# Review of minibinder variants against the sdu1 PPPDE domain

The target is the PPPDE domain of the DeSI-like protein sdu1 from Schizosaccharomyces pombe.

Target sequence: MKVYINVYDLMPDSPVNKLAWTLGLGIYHTGLVLEGKEYAFGAHEIPGSTGVFATMPRPPLEGCRWRCSIALPNCTLPKPDVDRILIRLSQEFTGLSYSLLERNCNHFTNAAAIELTGSPIPSFLNRISRIGLAFPTITNALL

Starting binder sequence: SLTKSERIRKNAVAIVLQLMILPNPEGEEFYEAAMRVLKGEFTDKETVEIVLDLIKKHPDRFKDPEKTMEILKKLFNE

Structure prediction before any mutation:
Amino acid sequence: MKVYINVYDLMPDSPVNKLAWTLGLGIYHTGLVLEGKEYAFGAHEIPGSTGVFATMPRPPLEGCRWRCSIALPNCTLPKPDVDRILIRLSQEFTGLSYSLLERNCNHFTNAAAIELTGSPIPSFLNRISRIGLAFPTITNALL
Amino acid sequence: SLTKSERIRKNAVAIVLQLMILPNPEGEEFYEAAMRVLKGEFTDKETVEIVLDLIKKHPDRFKDPEKTMEILKKLFNE
Repeated sequence: MKVYINVYDLMPDSPVNKLAWTLGLGIYHTGLVLEGKEYAFGAHEIPGSTGVFATMPRPPLEGCRWRCSIALPNCTLPKPDVDRILIRLSQEFTGLSYSLLERNCNHFTNAAAIELTGSPIPSFLNRISRIGLAFPTITNALL
Repeated sequence: SLTKSERIRKNAVAIVLQLMILPNPEGEEFYEAAMRVLKGEFTDKETVEIVLDLIKKHPDRFKDPEKTMEILKKLFNE
């Protein structure tokens, strides 16, 4: 199964943001694409419910600009094992557990990438989100 | 800060989009409904009614579907 991530820029397009992309210092959201669905993680207020959600790839989200797609190694796991991994991750990544520094959308995408392909996402994608930026999850980007 | 209406819409969208995690022949319709909710095409009451109905149709997708419905109703009535 082909696996890739979609990278979205959460900051306005500007010369400063172009420099930030070059330096790996931008604020990014990622989604993991597998079998025609894009999986991502965001915050919400429903206790005990997953923050993991699926959409069509590259949803037309306001305030969230597609930057690029990054190919990962193919997933060679049987479909039932893939489903079990996604269900388990959805149980771990609850909407109330969302934390900008410790458990954001990129932490979910990285965990899924490792379990499905054996490869992490590029490390720069989560670098700046930990530097105390109170910017939105995929849910906030949908506004 | 988020208004009551914005909180209702975000939680409703989160509920609907998580129903797409596994194969679902209705998946595109859930996505389209979520986008219309976010764009403000439904009233808050209509949004809650749509999402409650979806939870009732797919109770196996939730750890506690009755509690999830109660929380959404409570949010709407605040």

All structures and binding outcomes described here are computational predictions, and none has been measured.

Mutant 1. Gly27Asp, in the binder's second helix, is predicted to bind more weakly than the starting design, which serves as the parent sequence. Gly27 has no lasting contact with the target, and the mutant cannot be placed on the target reliably, so contacts do not explain the loss. The change is not kept.

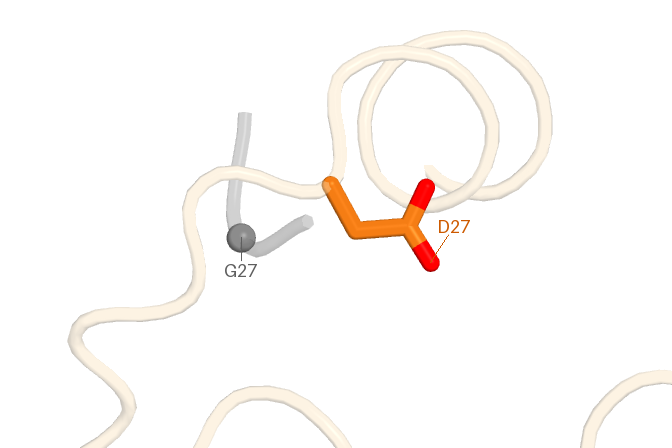
Gly27Asp, with the parent overlaid on the mutant's pose, the old residue in gray and the new in orange; target residues, blue in close-ups, are too distant to appear here. Only one of the repeated predictions is pictured each time, with dashes for its possible hydrogen bonds; the description keeps to bonds found in a majority of the models.

Mutant 2. Tyr31Glu and Ala34Val, both in the second helix, together lower predicted affinity. In the parent sequence, Tyr31 rests against the target's Thr55 and Met56, while Ala34 has no consistent partner. The mutant's binding position is uncertain. Replacing an aromatic ring with a charged carboxylate plausibly removes useful packing, but the bulkier valine could also contribute. Both changes are dropped.

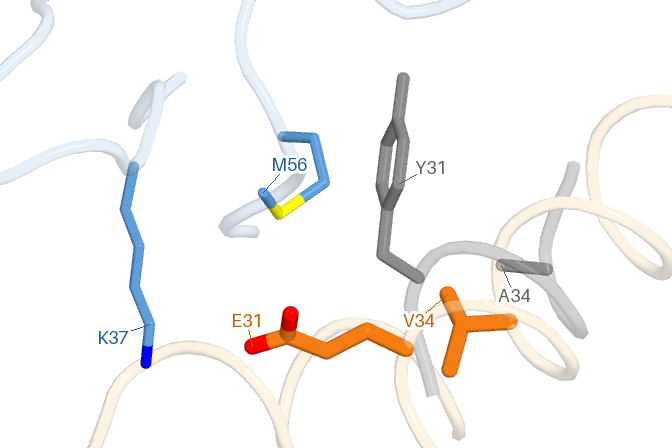
Tyr31Glu and Ala34Val near target Lys37 and Met56, with the parent superimposed on the mutant's pose.

Mutant 3. Ile15Leu, in the first helix, combined with Gly27Asp, probably ranks worse. Binder Ile15 makes a hydrophobic contact with Ile46 in a target loop. Leucine keeps that character with different branching, but the model is too uncertain to show whether the contact survives. Since Gly27Asp alone ranks worse on this parent, the leucine need not be at fault. The parent sequence stays.

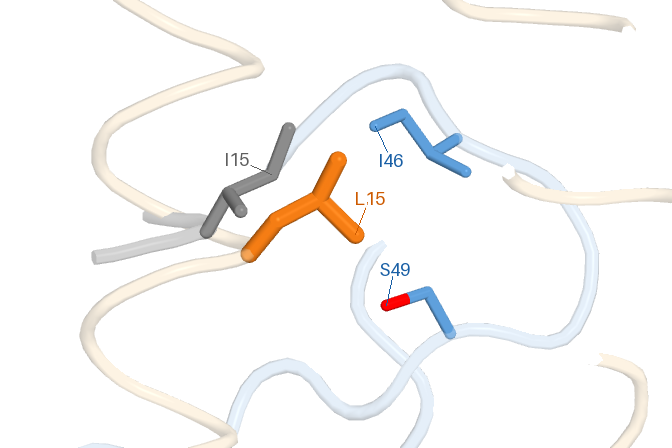
Ile15Leu beside target Ile46 and Ser49.

Mutant 4. Lys10Trp, in the first helix, is expected to reduce affinity. Lys10 holds no regular contact in the parent sequence, and the mutant has no dependable docking arrangement. A large, rigid ring may be harder to accommodate here than a flexible, charged chain, though no contact demonstrates this. Lysine is retained.

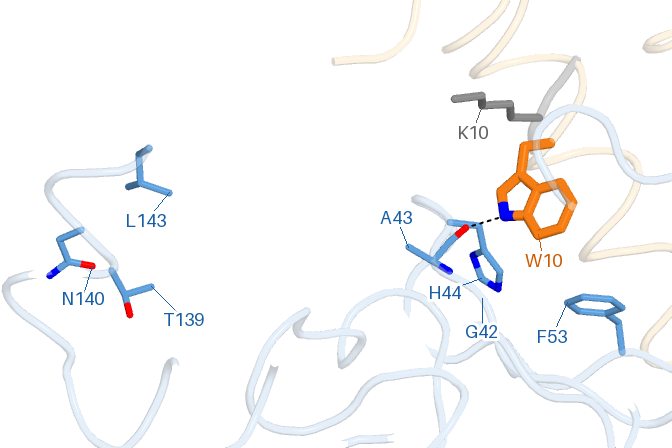
Lys10Trp with nearby target residues, including His44, Phe53, Asn140 and Leu143.

Mutant 5. With Asn11Ala, Tyr31Glu and Ala34Val together, predicted binding is weaker. Asn11, in the binder's first helix, hydrogen-bonds to the backbone of target Glu45 and lies against Glu45 and Ile46. An alanine side chain cannot make that bond, and the Tyr31 ring that meets target Thr55 and Met56 is also gone. The new contacts are unresolved. Because the other two changes already rank worse as a pair, the cost of Asn11Ala itself is unknown. None is carried forward.

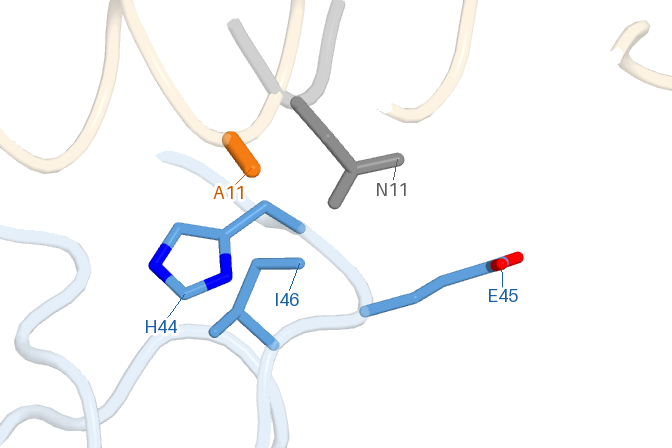
Asn11Ala next to target His44, Glu45 and Ile46.

Mutant 6. Met35Trp, in the second helix, gives lower predicted affinity. Met35 only grazes target Leu61, and the tryptophan version does not settle into a credible complex. One possible reading is that this spot accepts a pliable methionine more readily than a broad indole ring. The parent sequence is unchanged.

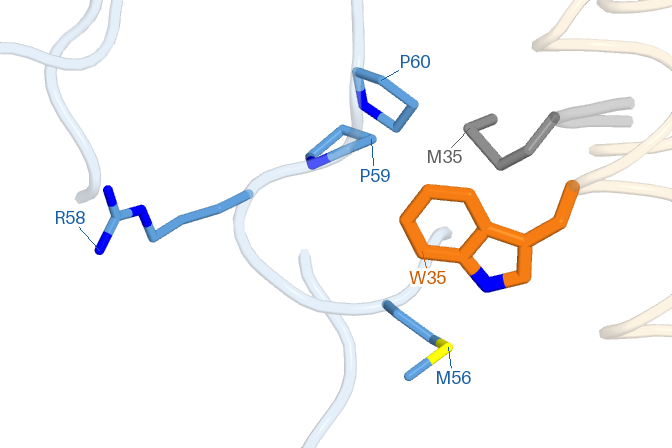
Met35Trp near target Met56, Arg58, Pro59 and Pro60, with the parent overlaid on the mutant's pose.

Mutant 7. Leu2Met, Asn24Met and Thr68Trp together rank worse. Leu2 and Asn24 sit in binder loops without persistent target contacts, and Thr68, in the fourth helix, just brushes target Ile46. Tryptophan might crowd that target loop, but with an uncertain complex and three simultaneous changes, the cause cannot be assigned. All three are discarded.

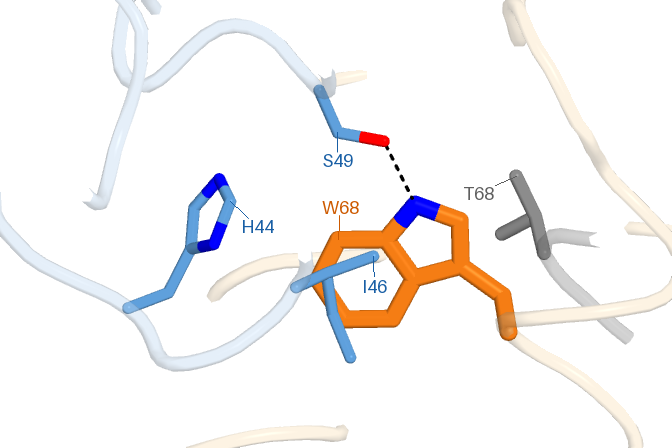
Thr68Trp with target His44, Ile46 and Ser49.

Mutant 8. The Phe76Leu mutant is predicted to bind more weakly. Phe76, in the fourth helix, does not steadily engage the target, and the mutant's placement is unreliable, so the contacts offer no explanation. An indirect effect on how the binder's own helices fit together is conceivable. Phenylalanine stays.

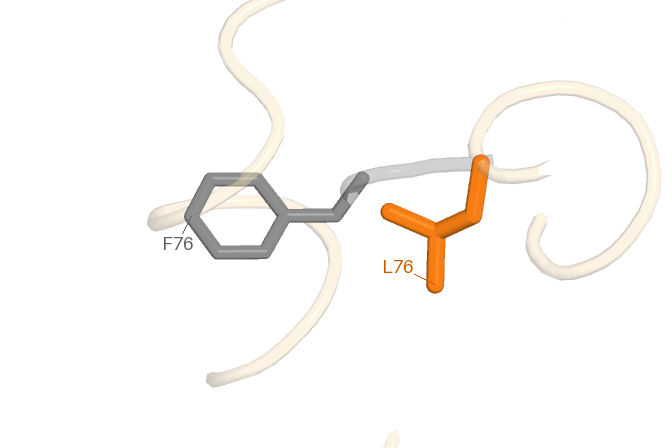
Phe76Leu, with the parent superimposed on the mutant's pose and no target residue near enough to draw.

Mutant 9. Asn11Ala paired with Leu22Phe is expected to reduce affinity. Leu22, in the loop after the binder's first helix, nestles against Asp83 and Ile87 on a target helix, while its backbone hydrogen-bonds to target Lys37. No trustworthy pose emerges for the mutant. Phenylalanine may fit that surface poorly, the loss of Asn11's bond to target Glu45 may matter, or both. Neither change is kept.

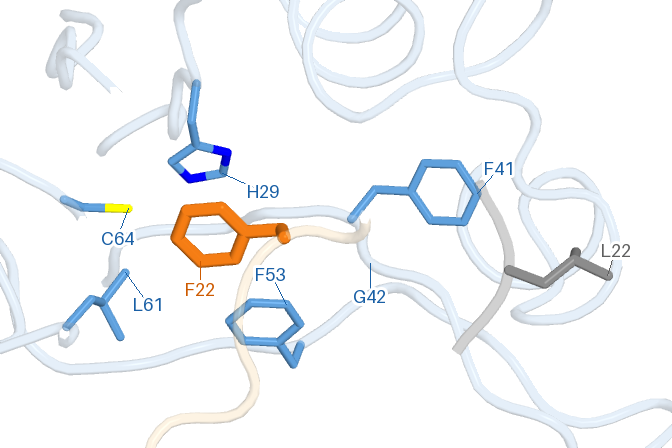
Leu22Phe among target residues including His29, Phe41, Phe53 and Leu61, with the parent overlaid on the mutant's pose.

Mutant 10. With Val13Ile, Ile15Leu and Leu38Arg, predicted affinity is far higher. In the first helix, position 13 lacks a stable target contact both before and after, and Leu15 takes over the contact with target Ile46. In the second helix, Leu38 has no regular partner, whereas Arg38 hydrogen-bonds to the backbone of target Pro60. Binder Thr68 also now sits against Ile46. Arginine's long reach and hydrogen-bond donors suit an exposed backbone carbonyl, making it a plausible source of the gain, although this mutant does not separate the three changes. It becomes the parent sequence.

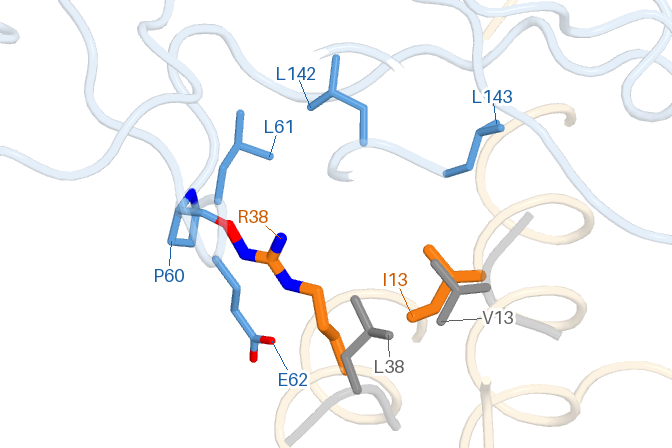
Leu38Arg and Val13Ile with target Pro60, Leu61, Glu62, Leu142 and Leu143.

Mutant 11. Lys63Gln, in a binder loop, leaves predicted binding about the same as that of the new parent sequence. Either residue only skims target Gly48, which suggests that the positive charge matters little here. Elsewhere, binder Lys10 gains contact with target Thr139 and binder Arg38 with target Leu142, while binder Met35 loses its contact with target Pro60. These shifts bring no clear net benefit, and the parent is retained.

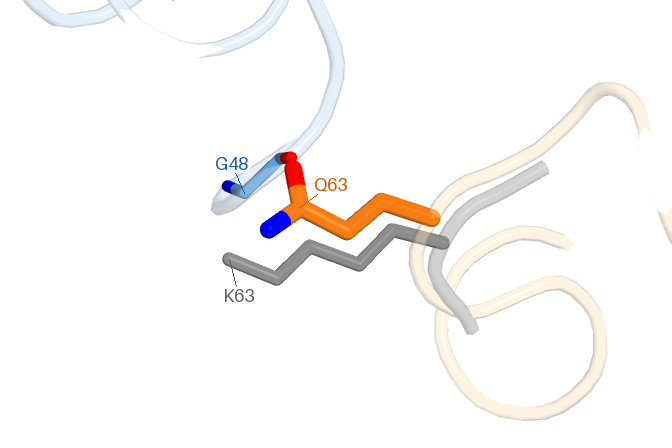
Lys63Gln beside target Gly48.

Mutant 12. Asn24Ser together with Lys63Gln ranks slightly better. Neither asparagine nor serine at loop position 24 keeps a target contact, and Gln63 again lies at the fringe of target Gly48. Since Lys63Gln alone is about neutral, the small gain may come from the serine or from the pairing, but the contacts do not reveal how. Both changes enter the parent sequence.

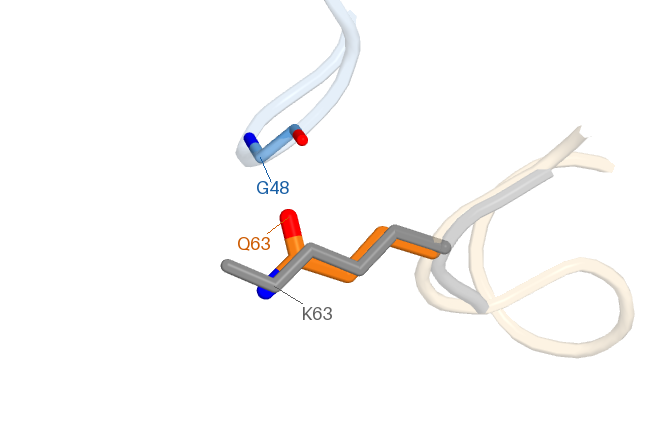
The Lys63Gln change of this pair, with target Gly48.

Mutant 13. Gly27Asp, made on this updated parent, is expected to enhance affinity slightly. Where glycine has no lasting contact, Asp27 lies against target Lys37 and forms a salt bridge with it. Binder Ile13 also gains contact with target Leu143, and binder Arg38 adds a hydrogen bond to the backbone of target Ala141 and packing against Leu142. The same change ranks worse in mutant 1, so the charge pair may pay off only once other residues hold the binder in a suitable position. Asp27 joins the parent sequence.

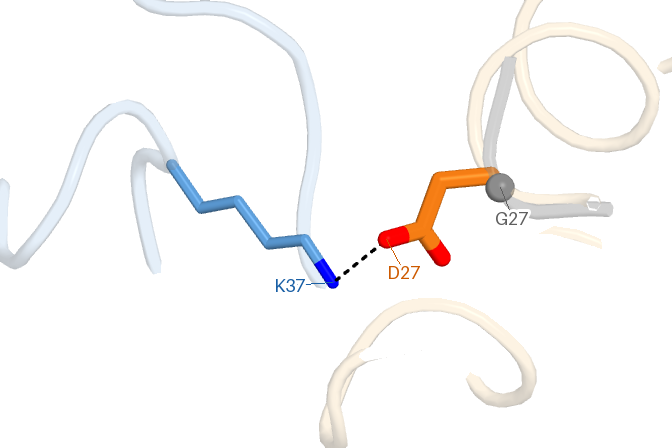
Gly27Asp next to target Lys37.

Mutant 14. Tyr31Glu with Arg38Leu makes predicted binding far weaker. In the parent sequence, Tyr31 covers target Thr55 and Met56, while Arg38 hydrogen-bonds to the backbones of target Pro60, Ala141 and Leu142 and leans on Leu142. The mutant cannot be positioned with confidence. Leucine's side chain cannot donate those bonds, and glutamate is a poor substitute for an aromatic surface, so either change or both could account for the drop. Neither is adopted.

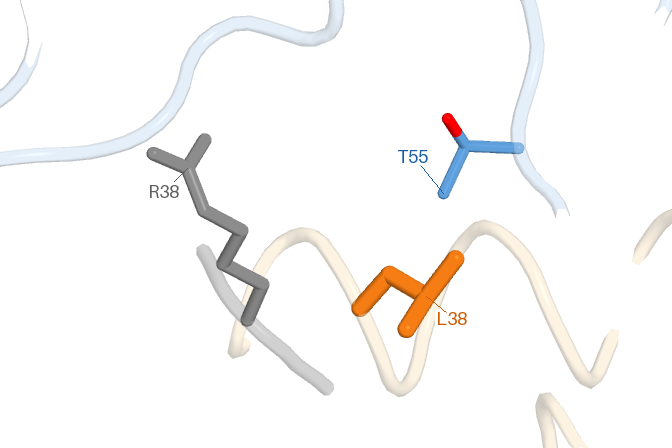
Arg38Leu with target Thr55, the parent superimposed on the mutant's pose.

The best design overall is mutant 13, which carries Val13Ile, Ile15Leu, Asn24Ser, Gly27Asp, Leu38Arg and Lys63Gln. It is predicted to bind far more tightly than the starting design, and its interface is modelled with confidence.

Final binder sequence: SLTKSERIRKNAIALVLQLMILPSPEDEEFYEAAMRVRKGEFTDKETVEIVLDLIKKHPDRFQDPEKTMEILKKLFNE

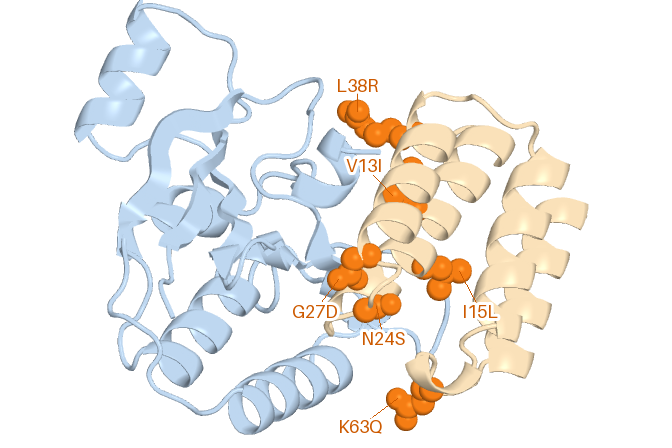
The whole final complex, with the target in pale blue, the binder in pale orange and the side chains that differ from the start as orange spheres.

Against this target, the predictions favor a binder whose first helix carries much of the interface. Its polar residues meet the target loop that includes Glu45: Arg7 forms a salt bridge with that glutamate, Asn11 hydrogen-bonds to it, and Gln18 bonds to target Ser49. Binder Ala14 offers a small side chain to target His44, and binder Leu15 and Ile71 supply aliphatic surface for target Ile46. The binder's hydrophobic Leu17, Met20 and Ile21 cover the target strand from Val52 to Thr55, supported by bonds from their backbones to target Ala54, Lys37 and Tyr39. Binder Leu22 reaches target Ile87, while binder Lys10 and Ile13 meet target Leu143. Many of these positions are never varied, so their roles rest on the modelled structure alone.

On the second helix, the favored combination is an aromatic residue at 31 against target Thr55 and Met56, an arginine at 38 for the target backbone at Pro60, Ala141 and Leu142, and an aspartate at 27 facing target Lys37. The evidence for positions 31 and 38 comes from combined changes, and the aspartate's small predicted benefit appears only in the later parent sequence.

The predictions disfavor tryptophan at binder positions 10 and 35, and leucine at 76. Every mutant containing Tyr31Glu, Ala34Val, Asn11Ala, Leu22Phe or Thr68Trp also ranks worse, though none of these is tested alone. Overall, they favor keeping the hydrophobic contacts and placing polar side chains where the target offers a partner, while avoiding added aromatic bulk at the positions tried.